# Substitutions in an antibody Fv against a Kutzneria cold-shock domain protein

The starting design is an antibody Fv with a heavy chain (HC) and a light chain (LC), aimed at a CSD domain-containing protein from Kutzneria. All structures and binding changes here are computed, and none has been checked by measurement.

Target sequence: MAEGTVTWWHGGKGYGFVCPDGGGPDLTVYFTQLRDGLTKLVQGDRVSYELVTTSKGPLVVNVRTAVDHERK

Starting design: VH: EVQLVESGGGLVQPGGSLRLSCAASGYTFSVSYDHWVRQAPGKGLEWIGGIFEEIDLEIFSPKFKGRFTISADTSKNTAYLQMNSLRAEDTAVYYCAREDLRLLRSYWGQGTLVTVSS VL: DIQMTQSPSSLSASVGDRVTITCRASSSDDDDEYHWYQQKPGKAPKLLIYSATTLQSGVPSRFSGSRSGTDFTLTISSLQPEDFATYYCQQDDSNDLVSTFGQGTKVEIK

Predicted complex (target, then binder):
Amino acid sequence: MAEGTVTWWHGGKGYGFVCPDGGGPDLTVYFTQLRDGLTKLVQGDRVSYELVTTSKGPLVVNVRTAVDHERK
Amino acid sequence: EVQLVESGGGLVQPGGSLRLSCAASGYTFSVSYDHWVRQAPGKGLEWIGGIFEEIDLEIFSPKFKGRFTISADTSKNTAYLQMNSLRAEDTAVYYCAREDLRLLRSYWGQGTLVTVSS
Amino acid sequence: DIQMTQSPSSLSASVGDRVTITCRASSSDDDDEYHWYQQKPGKAPKLLIYSATTLQSGVPSRFSGSRSGTDFTLTISSLQPEDFATYYCQQDDSNDLVSTFGQGTKVEIK
């Protein structure tokens, strides 16, 4: 389970990018991996996700809103 | 320089099948979306469908779903349009296009003519 | 089904004229994407403008795009000889990711 920040989202094609908290290049996120009722992402959103290994490199799966640690 | 070359067009009888290829060269981007657009003689552009190569996800215009399929072979840097149950109204020039999803750049092939006639 | 209706279907203009082409989507979502293409006879389409207003790299600044609701406008501020072509709008529907082209607008020499 990793966390990151959405850097951009293309509504017309249902894809975008996430900047990992741990560093490294932005990761591609497709709408097919949005969970918990999410249908799109917005630049600046905090998300949690998982990485799976494919022949084309790591893919982001199971994207969810990141848990807010700040008290009310 | 990125170049796309369509091939596989030609004359085919009604009810027949044809597979078009779209081979890319000079292509170095890792995330792409391939789509196919056709243009009947003297007519406008008509979108057929596309594929997200990284996840093998096809999206189709409802008009073509069921008769056509789109695939990609990333090891050959080539996308394909498989056309089945062809009809005279499928006669057109078929273009492939490829989009670099990071740079938002679009590249187009020269088109290949498909003629469906008895 | 989404329909993209361009207006006018054709027009005649002289070099130096300001040309405006309008495209209307039959329905629109805020997240939908809109594009403009130029096509010359015997050639593949060329992307001019994406996301309604953003000029593609290498496209002259005389081209501009705008959006107002379901109405999308391509403007050529001062028509040049190389601009005589057919222009198409395209919608990427954010709900089903289906794309739809308009019927085209032919710009001819007056």

Numbering runs sequentially along each chain, and residues without an HC or LC label belong to the target.

The Fv sits across the target's strands and a neighbouring loop. In CDR-H2, HC F52, E54 and I55 gather around Y30, and HC L57 rests on F31. In CDR-H3, HC L101, R102 and L104 meet Y15, F17 and W8, respectively. The LC covers H10 through K13, and K13 forms salt bridges with HC E99 and LC D92. Each trial is compared with the parent sequence, the best design up to that point.

## Trial 1: HC E54Q and LC D92E

The pair gives a predicted gain. HC Q54 keeps the hydrogen bond to Y30 and trades contact with L59 for hydrogen bonds to the backbone of K56 and P58. Unlike a carboxylate, its amide can donate to backbone carbonyls. The longer LC E92 retains the K13 salt bridge and also lies against that lysine, while LC D31 loses its backbone bond to G12. Either substitution could account for the gain, and both enter the parent sequence.

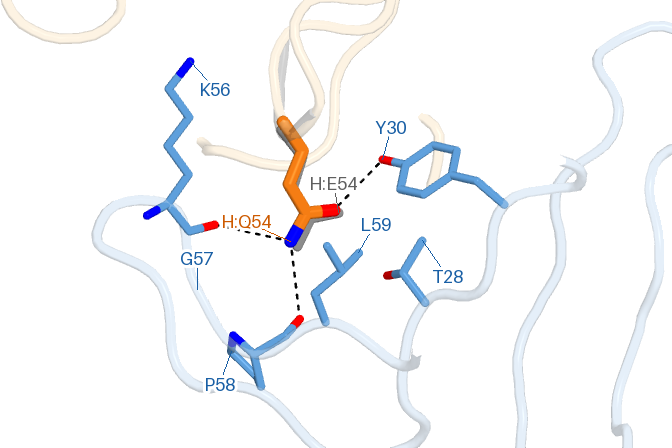
HC E54Q near Y30, K56, P58 and L59, with the old side chain gray, the new one orange and target residues blue. Only one of the repeated predictions is pictured each time, with dashes for its possible hydrogen bonds; a bond that most other predictions lack is treated as absent in the text.

## Trial 2: HC I55W

This variant is far less likely to bind, by the model. Tryptophan keeps isoleucine's contacts with Y30 and L59 and extends to Q33 and V61, but HC Q54 loses its bond to the K56 backbone. The bulky ring may disturb how CDR-H2 sits.

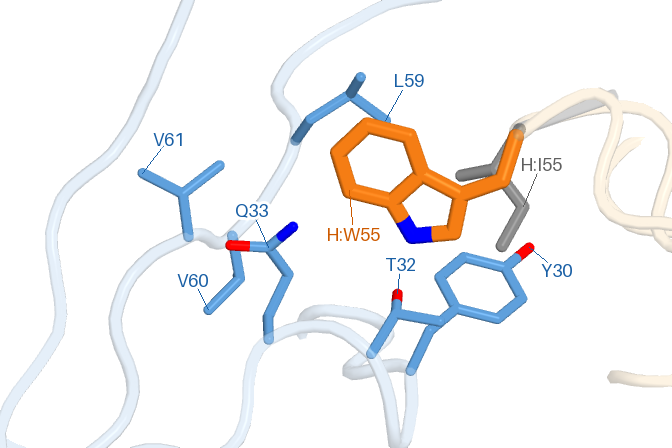
HC I55W with Y30, Q33, L59 and V61.

## Trial 3: HC V31I

Predicted binding is essentially unchanged. Valine only grazes T28 and Y30, whereas isoleucine reaches F17. The added hydrophobic contact seems to be worth little, and the parent sequence keeps valine.

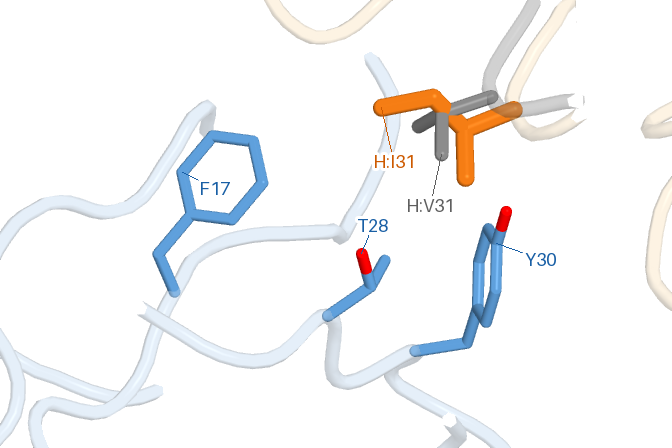
HC V31I with F17, T28 and Y30.

## Trial 4: HC L101I, HC R102I and LC S94Y

The result is a poorer predicted binder. HC I101 stays on Y15 and touches Y30, but gives up leucine's K13 contact and backbone hydrogen bond to Y15. HC I102 meets F17 as arginine did. LC Y94 reaches K40 and the T39 backbone, while LC D31 loses contact with K40. The missing Y15 bond is a plausible cost, though it is not isolated.

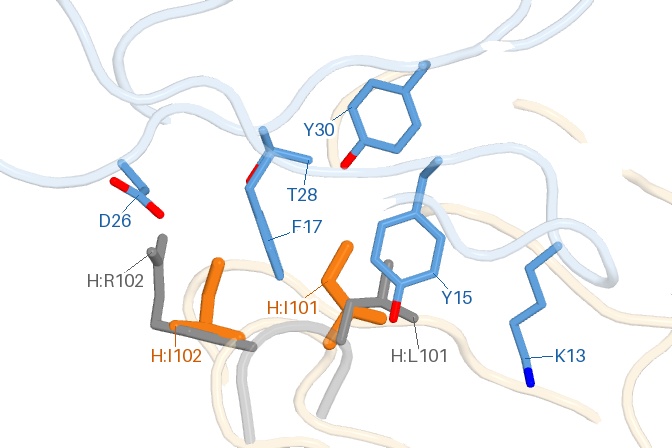
HC L101I and R102I with K13, Y15, F17 and Y30.

## Trial 5: HC Y33K, I55S and R102V

A large predicted loss follows. HC K33 has no stable contact where tyrosine lay against K13, HC S55 keeps Y30 but loses L59, and HC V102 hardly reaches F17. HC Q54 also leaves Y30, and HC F52 leaves K13. Thinner packing at several sites probably outweighs new contacts with T32 and the K56 backbone.

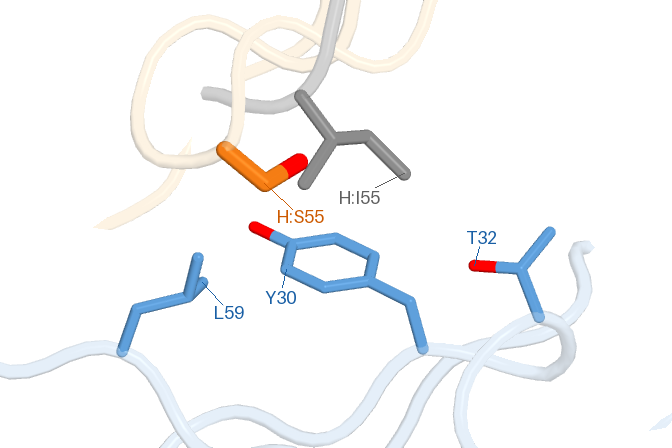
HC I55S with Y30, T32 and L59.

## Trial 6: HC L57S, LC E92L and LC L97N

By the model, this combination is less likely to bind. LC L92 still touches G12 and K13 but cannot form the salt bridge. HC S57 and LC N97 both lose leucine's contact with F31. Asparagine's new hydrogen bonds to the G11 and G12 backbone apparently do not repay the lost charge pairing and hydrophobic cover.

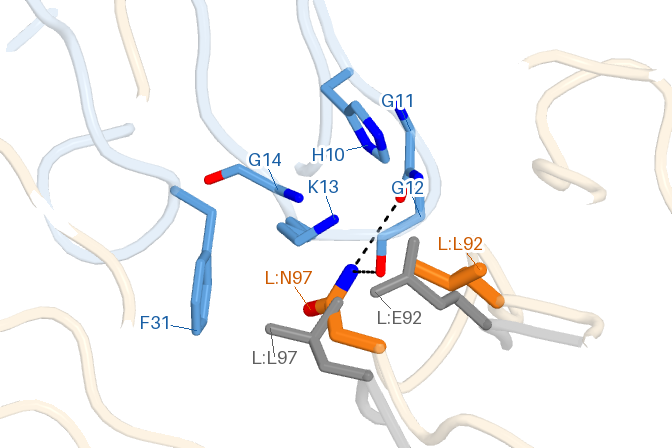
LC L97N and E92L with G11, G12, K13 and F31.

## Trial 7: HC S30D, HC I55M and LC E33D

This is a much poorer predicted binder. HC D30 loses serine's faint contact with K56, and the shorter LC D33 hydrogen-bonds to H10 but no longer reaches G12. HC M55 keeps Y30 and L59 and adds Q33, yet the bond from HC Q54 to K56 disappears. The resemblance to trial 2 makes HC 55 a suspect, though the others may contribute.

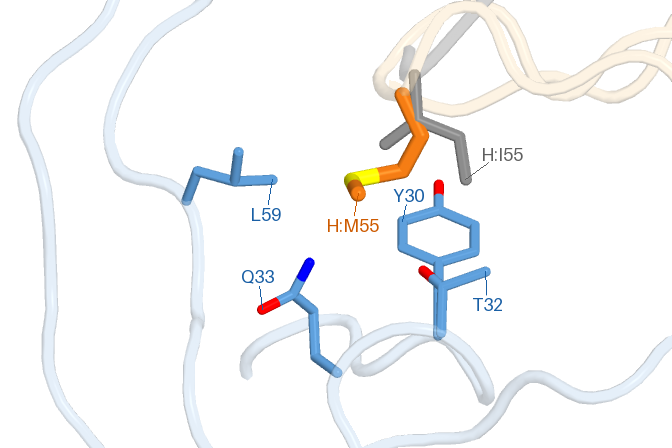
HC I55M with Y30, Q33 and L59.

## Trial 8: HC I55N and LC S94L

The predicted loss is large. Both new residues keep their predecessors' partners: Y30 and L59 for HC N55, and G11 for LC L94. However, HC Q54 loses its bonds to the K56 and P58 backbone, and LC D31 loses contact with K40. Isoleucine's branched, nonpolar shape may help seat CDR-H2 in a way asparagine cannot.

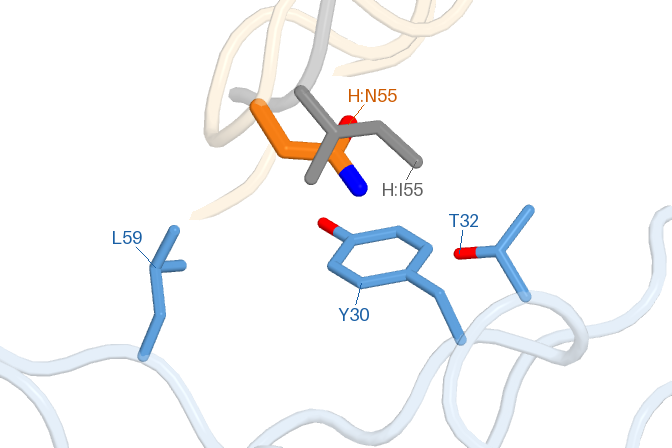
HC I55N with Y30, T32 and L59.

## Trial 9: HC L57Y and L101Y

With these tyrosines, the Fv is far less likely to bind, by the model. HC Y57 adds T32 to the F31 contact. HC Y101 spreads onto W8 and H10 and hydrogen-bonds to K13, but lacks leucine's backbone bond to Y15. As in trial 4, that bond may matter more than the added contacts.

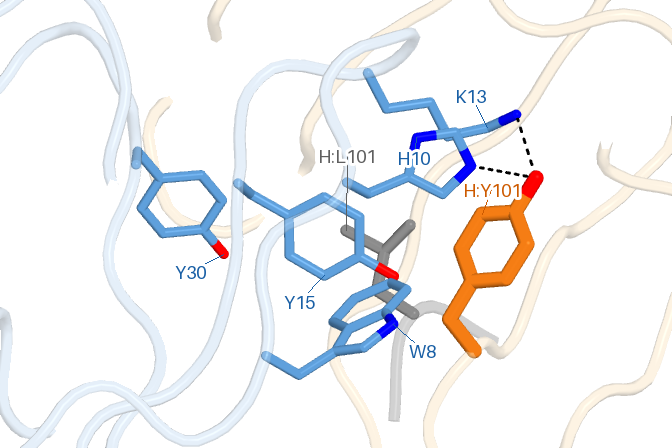
HC L101Y with W8, H10, K13 and Y15.

## Trial 10: HC F52V, L101Y and L104T

The set brings a large predicted loss. HC V52 keeps Y30 but loses K13, HC T104 leaves W8, and HC Y101 touches K13 and Y15 without the backbone bond. The HC Q54 bond to K56 and the LC D31 contact with K40 also go. The smaller residues at HC 52 and 104 probably leave target surface poorly covered.

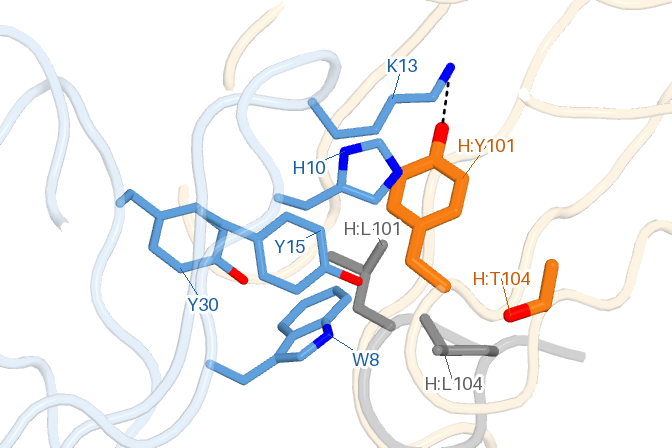
HC L101Y and L104T with W8, K13 and Y15.

## Trial 11: HC Y33V, F52W and L101F

The variant is a far poorer predicted binder. HC V33 loses K13, while HC W52 stays on Y30 and exchanges packing against K13 for a bond to its backbone. HC F101 meets Y15 and Y30 but loses K13 and the Y15 bond. Contacts with W8 and H10 vanish too. Despite small gains elsewhere, the reshuffled rings seem to fit poorly around K13.

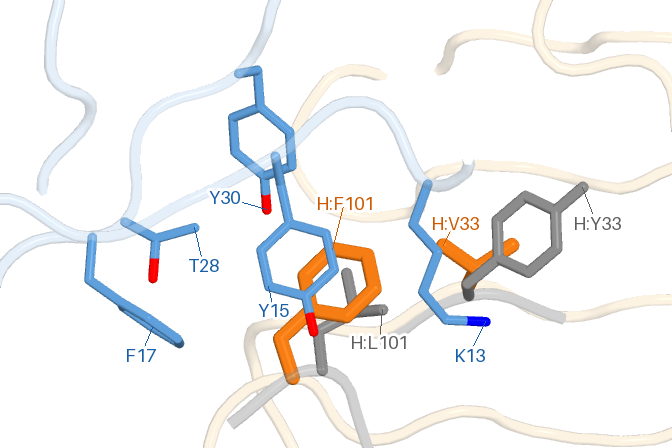
HC L101F and Y33V with K13, Y15 and Y30.

## Trial 12: HC Y33E, Q54E and L101S

These substitutions give a large predicted loss. The model cannot place the Fv on the target with confidence, so no contacts are available to explain it. The replaced residues had engaged K13, Y15, Y30 and the backbone of K56 and P58.

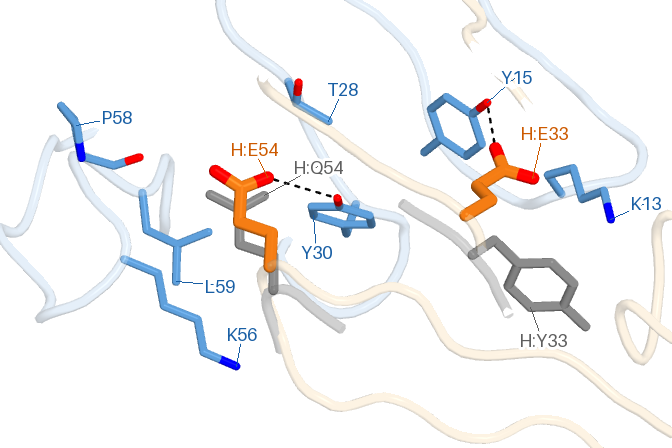
HC Q54E and Y33E with K13, Y30, K56 and P58.

## Trial 13: LC L97F

Phenylalanine makes the design more likely to bind, by the model. It keeps leucine's contacts with K13 and F31 and adds G14. A flat ring plausibly fills this space better, lying close to a glycine and alongside another aromatic. This lone substitution joins the parent sequence.

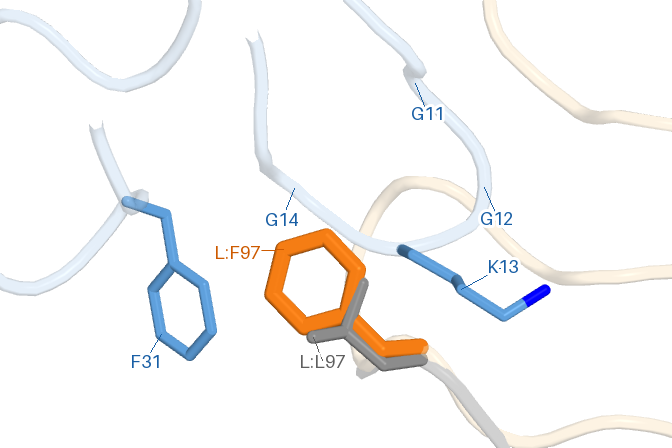
LC L97F with K13, G14 and F31.

## Trial 14: HC S32Y

There is no appreciable predicted change. Neither serine nor tyrosine makes lasting contact with the target, which probably explains the indifference. The parent sequence keeps serine.

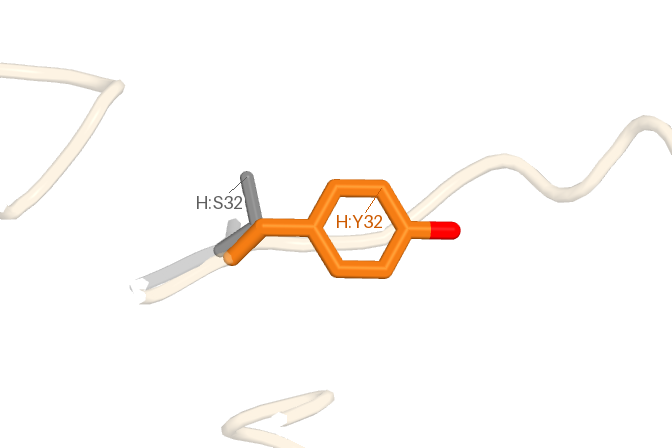
HC S32Y, with no target residue close enough to be drawn.

## Trial 15: HC Y33F, I55E and L101N

The outcome is a much poorer predicted binder. HC F33 preserves the K13 contact, but HC E55 trades L59 for a hydrogen bond to T32, and HC N101 disengages from the target. HC Q54 loses its K56 bond and HC L104 leaves W8. A new salt bridge between HC R102 and D26 seems too little to offset polar residues at these hydrophobic sites.

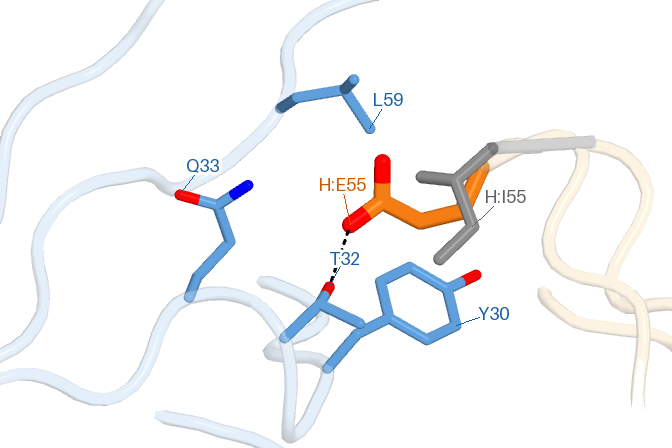
HC I55E with Y30, T32 and L59.

## Trial 16: HC V31E, E53V and L57K

Together these give a predicted gain. HC E31 hydrogen-bonds to T28, which valine only rested against in the parent sequence. HC V53 keeps the bond to K56, which uses its backbone and needs no particular side chain. HC K57 retains F31, presumably through its aliphatic stem, and adds T32. HC R102 also bonds to T28, while HC L101 shifts from K13 to Y30. The new bonds to T28 may help, but no single substitution can be credited, and all three are kept.

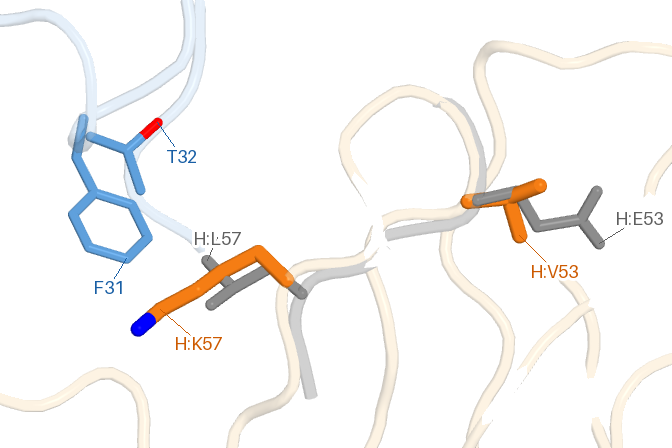
HC L57K and E53V with F31 and T32.

## The final design and what the target wants

The best design carries HC V31E, E53V, E54Q and L57K with LC D92E and L97F. It is a far better predicted binder than the start, and its interface is modelled with confidence.

Final design: VH: EVQLVESGGGLVQPGGSLRLSCAASGYTFSESYDHWVRQAPGKGLEWIGGIFVQIDKEIFSPKFKGRFTISADTSKNTAYLQMNSLRAEDTAVYYCAREDLRLLRSYWGQGTLVTVSS VL: DIQMTQSPSSLSASVGDRVTITCRASSSDDDDEYHWYQQKPGKAPKLLIYSATTLQSGVPSRFSGSRSGTDFTLTISSLQPEDFATYYCQQEDSNDFVSTFGQGTKVEIK

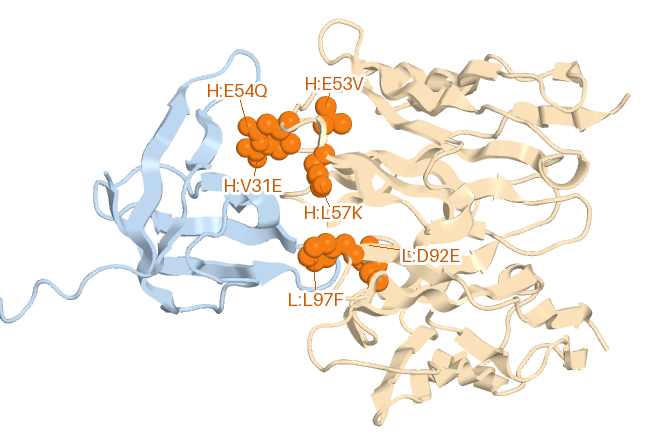
The final complex, with the target pale blue, the binder pale orange and side chains that differ from the start as orange spheres.

Around K13, the predictions favor acids at HC 99 and LC 92 and aromatic rings at HC 33, HC 52 and LC 97. Phenylalanine at LC 97, which also covers G14 and F31, is the only gain traced to a single substitution.

Around Y30 and L59, they favor isoleucine at HC 55, beside a glutamine at HC 54 that can bond to the target backbone. Every variant replacing that isoleucine shows a large predicted loss, although only tryptophan is tested alone.

Along the strands, they favor HC L101 with its backbone bond to Y15, HC R102 on F17 and HC L104 on W8. All replacements of HC L101 accompany predicted losses, always alongside other substitutions. The favored design also has a hydrogen-bond acceptor at HC 31 facing T28, and a side chain at HC 57 long enough to reach F31.

The predictions argue against added bulk at HC 55 or 101, small or polar residues at those positions, and stripping packing or charge from around K13. Touching more of the target does not by itself bring a predicted gain, particularly when backbone hydrogen bonds are lost in exchange.